The target is small ribosomal subunit protein uS17.

Target sequence: MRAVVVGNEVIEPPQKEDCGDKKCPFHGDVTVRGQLMVGRVVSDRMQRTVVVAREAARYVPKYKRYMRVTYKIHAHNPPCVNAHAGDVVLLGETRKLAKTVNFVVLKVIKKAKEGEQ

Starting nanobody, numbered sequentially along the chain: QVQLVESGGGSVQAGGSLRLSCAASGTTSSIKYMGWFRQAPGKEREGVAALYTGDGITYYADSVKGRFTVSLDNAKNTVYLQMNSLKPEDTALYYCAATSYYISEYLDPELWKYWGQGTQVTVSA

Here is the predicted structure of the unmutated complex.
């Protein structure tokens, strides 16, 4: 197992035990490069894949102000991280791991509160 | 590793102004956002203002909009908070903060990695 290093940022593996996932950045053979992004998991219905929503500010010239926009990212969810709907997570950019998946969940920053989703 | 040092705190009467400074040192090239948080006695730390280091876009808490301005001097790696029309409710320990993550909830302290020691701002009635 290994830590994920992006620039000067180091993300430690969530467990020492090999999770058995070849697409895991800590225990497998996937390199995390590029951006470290934060978002909220909105779907965890697929095996080892989550849908993560991010809100960003986008300048709208017509209204001369920034407006919040929401977009969704499909990210690989290693079993050692095991993020769930409602969690706030850190994502790292990777190579194409599947047709629509080029991010991986690196850690859960805030767990969903019981009864919230 | 990033170190943050705040200065400029002090005492002022209501309606007055103060300018806080925060010098960043160390591996500052990875910083994506810099900002200011505050904590009054008996209250939780709350976000005040944040700035994206790339294009300088700023974000403010509703309670300070129109009164406070955050800015960045890239040459000095220093972020400033200009606080005008100060109110007694602005009395708090003010912290400079930074994060290397691309974040969406800019004023959530849990998303910020690096913190200064804080500088006291006291506003008397």
């Amino acid at each position: 197992m290994r830590a994920v290093v992006v620039g000067n940022e180091v993300i430690e593996p969530p467990q020492k035990e090999d999770c058995g996932d070849k697409k895991c950045p800590f225990h497998g053979d996937v390199t995390v490069r590029g951006q470290l992004m934060v978002g909220r998991v909105v779907s965890d219905r697929m095996q080892r894949t989550v849908v993560v929503a991010r809100e960003a500010a986008r300048y709208v010239p017509k209204y001369k102000r920034y407006m919040r926009v929401t977009y969704k990212i499909h990210a690989h969810n290693p079993p050692c991280v095991n993020a769930h709907a409602g969690d706030v997570v850190l994502l790292g950019e990777t190579r194409k791991l599947a047709k629509t998946v080029n991010f991986v969940v690196l850690k859960v920053i805030k767990k969903a509160k019981e009864g919230e989703q | 590793q990033v170190q943050l040092v705040e200065s400029g705190g002090g005492s002022v009467q209501a309606g007055g102004s103060l300018r806080l400074s925060c010098a960043a040192s160390g591996t500052t090239s990875s910083i994506k956002y810099m900002g200011w948080f505050r904590q009054a006695p008996g209250k939780e730390r709350e976000g005040v203002a944040a700035l994206y280091t790339g294009d300088g876009i700023t974000y403010y808490a509703d309670s300070v909009k129109g009164r406070f301005t955050v800015s960045l001097d890239n040459a000095k790696n220093t972020v400033y908070l200009q606080m005008n029309s100060l109110k007694p409710e602005d009395t708090a320990l003010y912290y400079c903060a930074a994060t290397s993550y691309y974040i969406s909830e800019y004023l959530d302290p849990e998303l910020w990695k690096y913190w200064g020691q804080g500088t006291q701002v006291t506003v008397s009635a």

All structures here are computed, and the effect of each mutation is inferred from the predicted interface rather than measured.

The first variant combines T27->V in the binder's CDR1 with L111->Q in CDR3, and its predicted effect is negative. One mutation removes a hydroxyl, and the other makes a hydrophobic side chain polar. Neither the starting design nor the variant is placed reliably on the target, so contacts cannot explain the result. The starting design remains the running best.

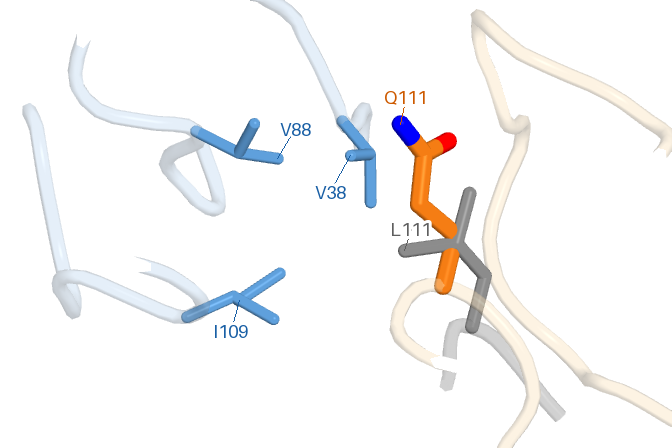
L111->Q is shown near target V38, V88 and I109, with the old side chain in gray, the new one in orange and target residues in blue. These views use one predicted model apiece and draw its polar contacts as dashes; the text follows the consensus of the predictions, so the two can differ.

Y101->D, in CDR3, comes out behind in the prediction. A large aromatic ring gives way to a short, negatively charged side chain. The binding mode is uncertain both before and after, so the decline cannot be traced to a particular contact. Y101 stays.

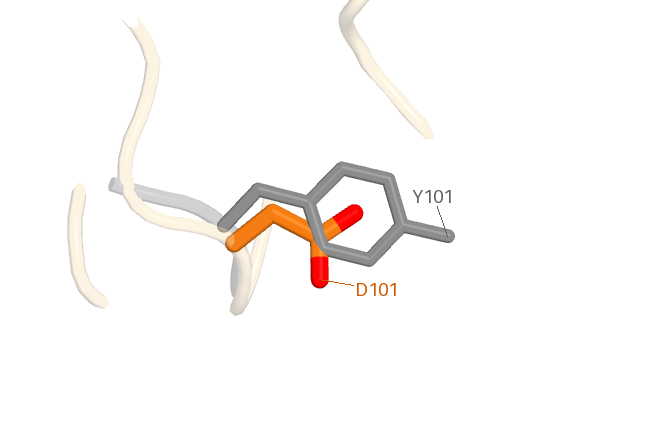
Y101->D is shown with the old binder laid onto the new pose and no target residue close enough to be drawn.

For K113->R, also in CDR3, the predicted effect is positive. The complex now has a credible pose, in which R113 lies against target E9 and forms a salt bridge with it, despite the like charge of target K107 nearby. Arginine keeps lysine's charge but spreads it over a flat group with more hydrogen-bond donors, which may suit the glutamate better. This variant becomes the running best.

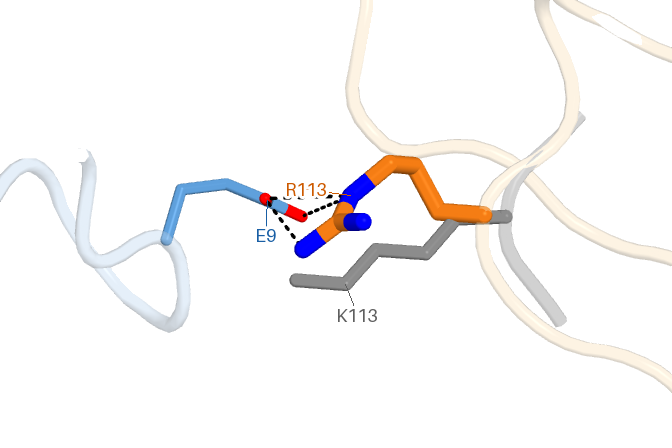
K113->R is shown with target E9.

I103->L leaves the prediction essentially unchanged. Binder I103 rests against target V38, whereas leucine, which branches farther from the backbone, only grazes V38 and R54. Binder Y101 also loses its packing with target E9, and binder S104 its packing with target E55. This looser fit appears to cost little, and I103 is retained.

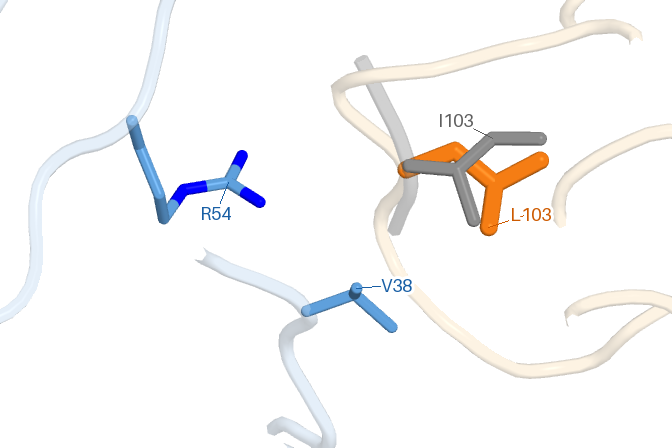
I103->L is shown with target V38 and R54.

E110->D, in CDR3, comes out ahead in the prediction. Binder E110 lies against target K110 and forms a salt bridge with it, while the shorter aspartate bridges both K110 and R40. The pose shifts as well. Binder Y101 gains a hydrogen bond to target E9, and binder S104 gains backbone-to-backbone hydrogen bonds with target V38 and E55. In CDR1, T27 and S30 lose their hydrogen bonds to target N8. The likely benefit is a better-placed charge together with closer seating of CDR3 against the target's strands. D110 joins R113 in the running best.

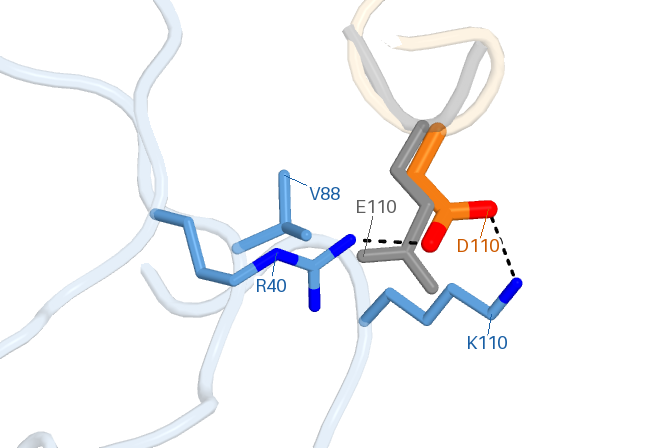
E110->D is shown with target R40, V88 and K110, with the old binder laid onto the new pose.

The CDR3 pair S104->D and E105->D has a neutral predicted effect. Binder S104 pairs its backbone with target V38 and E55, hydrogen bonds to the backbone of A53 and sits against R54. D104 touches only E55, bonding to its backbone, and D105 gives up the contact that binder E105 has with that residue.

In the shifted pose, the binder also loses the Y101 hydrogen bond to target E9, the Y106 contact with target E55 and the D108 salt bridge to target R40. New contacts may compensate: binder T27 with target N8, binder S100 with target E9, and the backbone of binder Y102 with target R54. Neither mutation is kept.

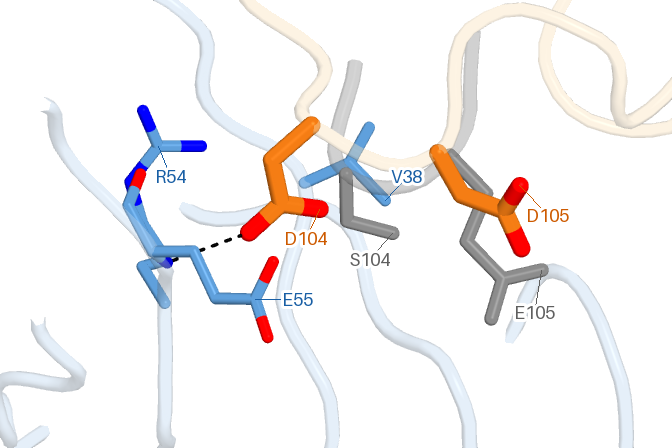
S104->D and E105->D are shown with target V38, R54 and E55, with the old binder laid onto the new pose.

With S104->H, the predicted effect is strongly negative. Histidine lies against target V38 and G39 but makes none of serine's hydrogen bonds to V38, A53 and E55. Binder Y101 loses its hydrogen bond to target E9 too. The rigid ring may be too bulky to let the loop settle against the strands, with nothing gained elsewhere to make up for it. The running best keeps S104.

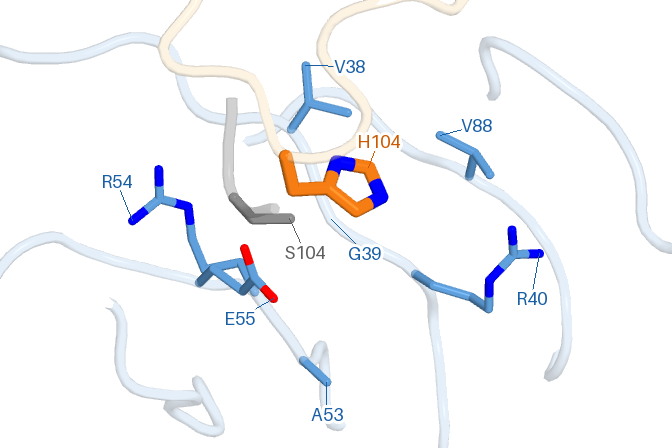
S104->H is shown among target V38, G39, R40, A53, R54, E55 and V88.

S104->M comes out about level in the prediction. Methionine preserves the backbone pairing with target V38 and E55 and reaches into a largely hydrophobic group of target residues: M37, V38, G39, R54, I73, L91 and F103. Binder E105 also picks up contact with target A53. Against that, serine's bond to A53 is gone, binder Y102 loses its backbone pairing with target L36, and binder R113 loses its salt bridge to target E9. A long side chain can apparently fit here if it is flexible, but the gains and losses seem to cancel, and S104 stays.

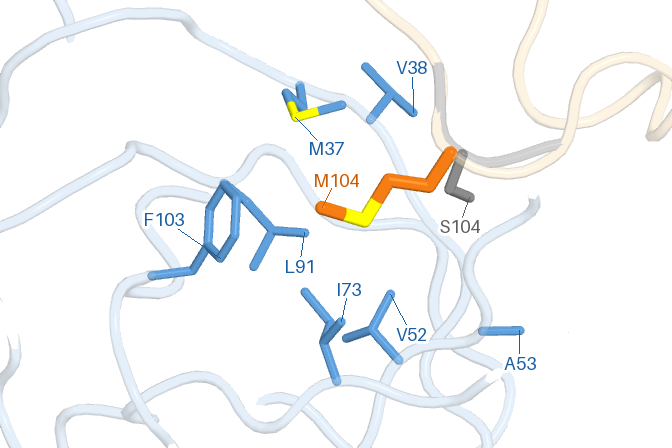
S104->M is shown with target M37, V38, V52, A53, I73, L91 and F103.

Together, Y102->F and D110->S in CDR3 fall far behind in the prediction. Binder F102 keeps tyrosine's packing with target Q35 and M37 and its backbone pairing with L36 and V38, and it adds a backbone hydrogen bond to R54. Binder S110 cannot form the salt bridges to target R40 and K110, and only brushes I109 and K110.

The binder also loses the Y101 hydrogen bond and the S104 backbone pairing, while its T27 gains bonds to target N8 and its I103 meets target V38. The missing charge is the more plausible cause, although this variant does not separate the two mutations. Both are dropped.

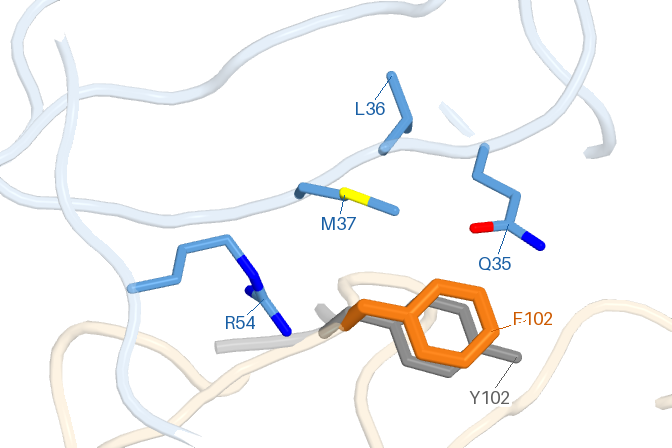
Y102->F is shown with target Q35, L36, M37 and R54.

The predicted effect of S104->P is sharply negative. The binder no longer has a dependable placement on the target. Proline lacks a backbone NH and restricts backbone angles, which probably conflicts with the way serine's main chain pairs with target V38 and E55. The running best is unchanged.

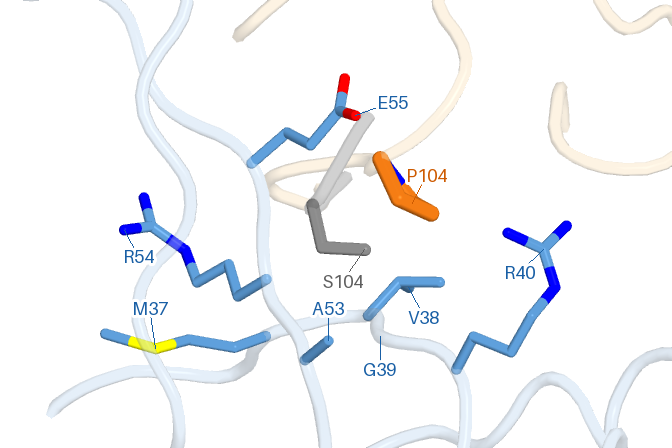
S104->P is shown with target M37, V38, G39, R40, A53, R54 and E55.

Y102->N makes no appreciable difference to the prediction. Asparagine keeps the backbone pairing with target L36 and V38 and the contact with M37, and it hydrogen bonds to Q35 and R54. The pose shifts, bringing binder T27 and S30 to target N8 and binder S100 to target E9, while the Y101 hydrogen bond and the S104 backbone pairing disappear. Those same losses accompany Y102->F with D110->S, so they seem insufficient to explain that pair's steep decline. Position 102 appears to need its backbone more than its ring. Y102 is retained.

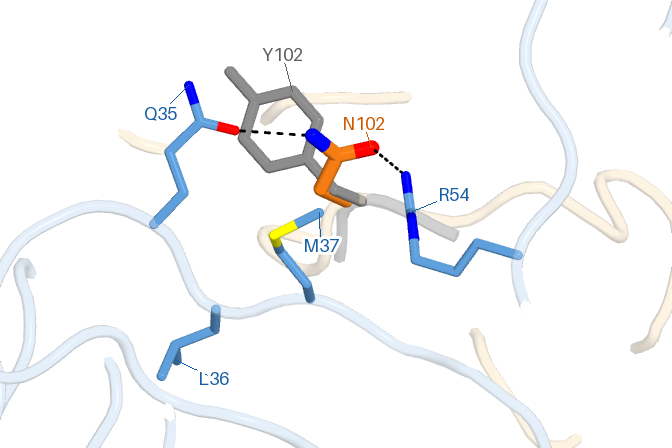
Y102->N is shown with target Q35, L36, M37 and R54.

Combining S104->D with R113->Q has no clear predicted effect. Of serine's contacts, binder D104 is left with just a hydrogen bond to the backbone of target E55. Binder Q113 still reaches target E9, through a hydrogen bond in place of the salt bridge. As the pose shifts, binder Y101 leaves E9 and binder Y106 leaves E55, while binder T27 and S29 meet target N8 and binder S100 meets E9. As in the earlier D104 variant, an arrangement that involves CDR1 seems to offset the weaker CDR3 contacts. Neither mutation is carried forward.

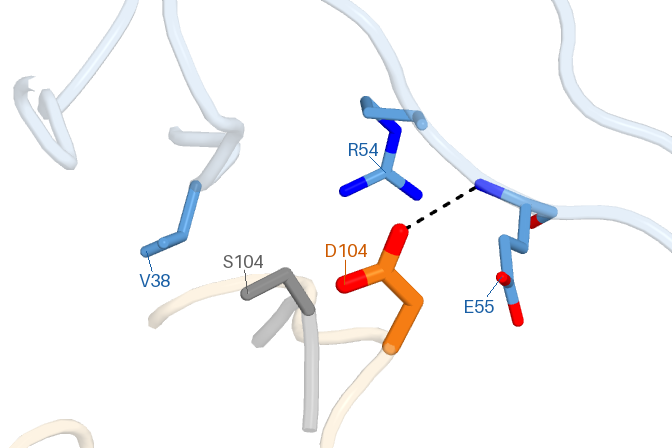
S104->D is shown with target V38, R54 and E55, with the old binder laid onto the new pose.

L111->W puts the design far behind in the prediction. In the running best, binder L111 nestles against a small nonpolar patch made of target V38, G39 and V88. With tryptophan there, no convincing binding mode remains. The indole is probably too large for this patch, so that hydrophobicity alone is not enough. L111 stays.

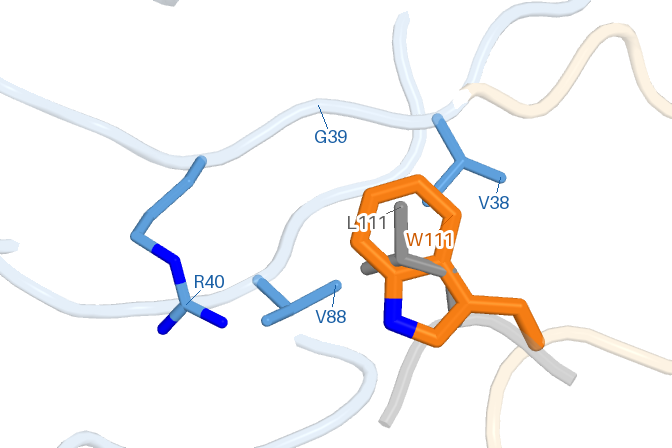
L111->W is shown with target V38, G39, R40 and V88.

For Y52->F in CDR2 with E105->S in CDR3, the predicted effect is positive. Binder position 52 has no consistent target contact with either ring. Binder E105 lies against target E55, which puts like charges close together, whereas S105 hydrogen bonds to it. Replacing a likely repulsion with a hydrogen bond is a reasonable explanation, but an indirect contribution from F52 cannot be excluded. Both mutations enter the running best, alongside D110 and R113.

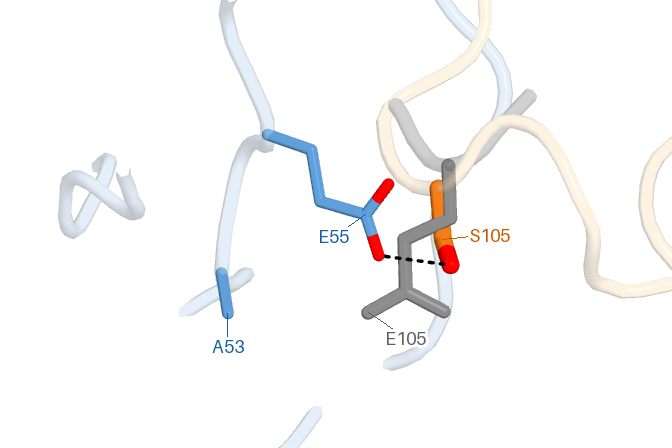
E105->S is shown with target A53 and E55.

Y101->Q has a large negative effect in the prediction. Binder Y101 hydrogen bonds to target E9 and lies against E9, L36, V38 and L90. With glutamine, the position of the whole binder becomes uncertain. Glutamine can form hydrogen bonds but lacks a broad ring to cover the hydrophobic residues, a shortcoming shared by the aspartate tried earlier. Y101 is kept.

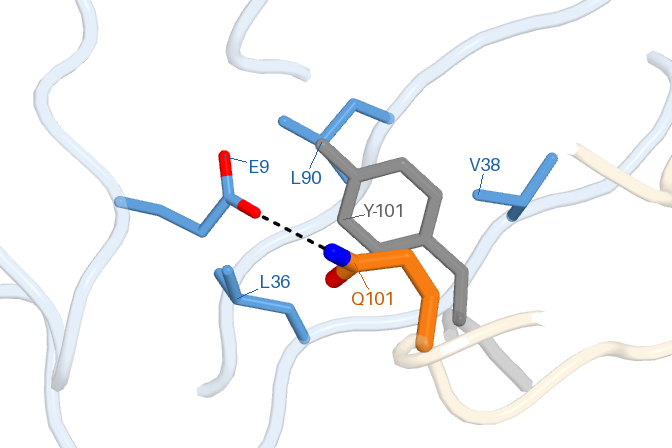
Y101->Q is shown with target E9, L36, V38 and L90.

The prediction places Y102->P behind the running best. Proline still touches target Q35 and pairs its backbone with V38, but it loses the contact with M37 and the backbone hydrogen bond with L36. Binder S104 also switches a hydrogen bond from the backbone of target A53 to that of R40. Phenylalanine and asparagine both preserve the L36 bond, so proline's missing NH is the likely problem. Y102 remains.

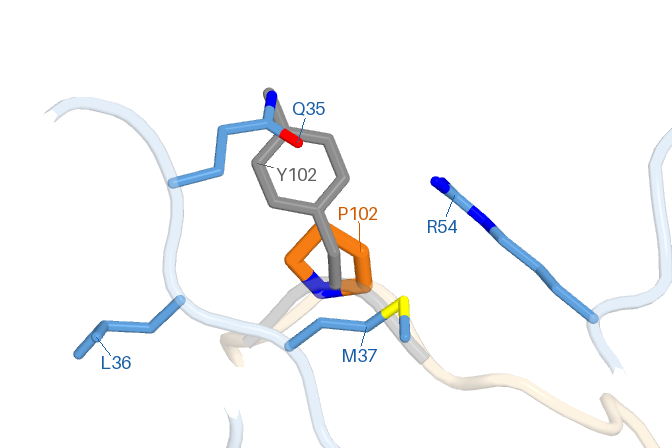
Y102->P is shown with target Q35, L36, M37 and R54.

With L111->I, the predicted effect is negative. Isoleucine touches the same target residues as leucine, V38, G39 and V88, so the contacts do not account for the difference. Branching next to the backbone may fit the patch or the loop less well. The running best keeps L111.

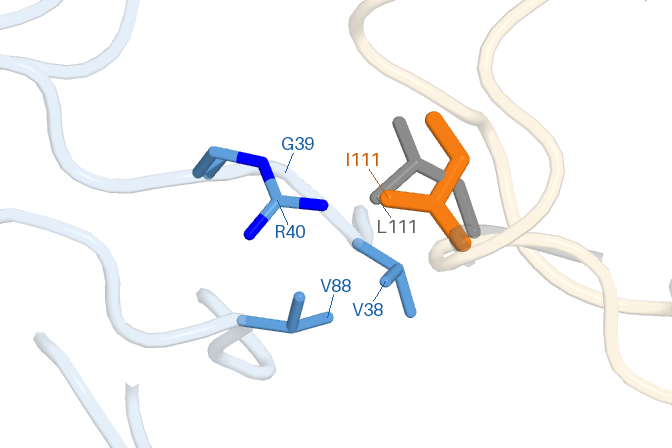
L111->I is shown with target V38, G39, R40 and V88.

T28->I in CDR1 with D110->E in CDR3 comes out behind in the prediction. Binder position 28 has no lasting target contact before or after. Binder D110 lies against target R40 and K110 and forms salt bridges with both, while glutamate keeps only the bridge to R40. An effect of I28 is possible, but the result agrees with the earlier E110->D variant, which isolates the preference for aspartate. Neither mutation is kept.

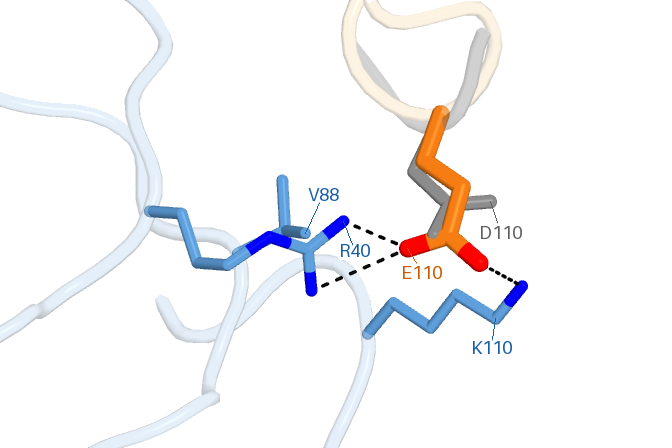
D110->E is shown with target R40, V88 and K110.

The best design overall carries Y52->F, E105->S, E110->D and K113->R. It comes out far ahead of the start in the prediction, and its interface is modelled with confidence.

Final sequence: QVQLVESGGGSVQAGGSLRLSCAASGTTSSIKYMGWFRQAPGKEREGVAALFTGDGITYYADSVKGRFTVSLDNAKNTVYLQMNSLKPEDTALYYCAATSYYISSYLDPDLWRYWGQGTQVTVSA

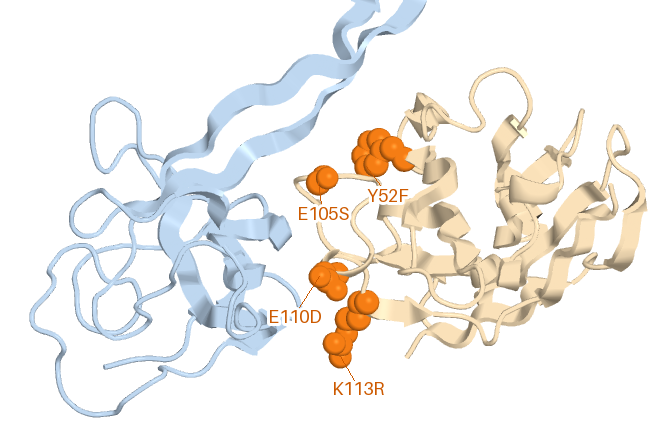
The whole final complex is shown with the target in pale blue, the binder in pale orange and the side chains that differ from the start as orange spheres.

The predictions favor a binder that lays CDR3 along the target's strands, with a little help from CDR2, where I57 touches target Y66. The backbone of binder Y102 pairs with target L36 and V38, that of S104 with target V38 and E55, and Y106 adds bonds to target E55 and packing with E55 and A56. Position 102 accepts tyrosine or asparagine, and position 104 accepts serine or flexible methionine. Proline at either position is disfavored, as is histidine at 104.

Among the binder's side chains, the predictions favor tyrosine at 101, covering target L36, V38 and L90 while bonding to E9, and leucine at 111, against target V38, G39 and V88. Nonaromatic polar residues at 101 are best avoided, as are tryptophan and isoleucine at 111.

The favored charge pattern complements the target's. Binder D108 meets target R40, and aspartate at binder 110 engages target R40 and K110 together, where glutamate reaches only one or the other. Beside target E55, a neutral hydrogen-bond donor such as serine at binder 105 looks preferable to an acid, though that mutation is only tested together with Y52->F. Arginine is favored over lysine at binder 113, but its salt bridge to target E9 is not among the final design's main contacts and appears less essential than the fit of positions 101, 110 and 111.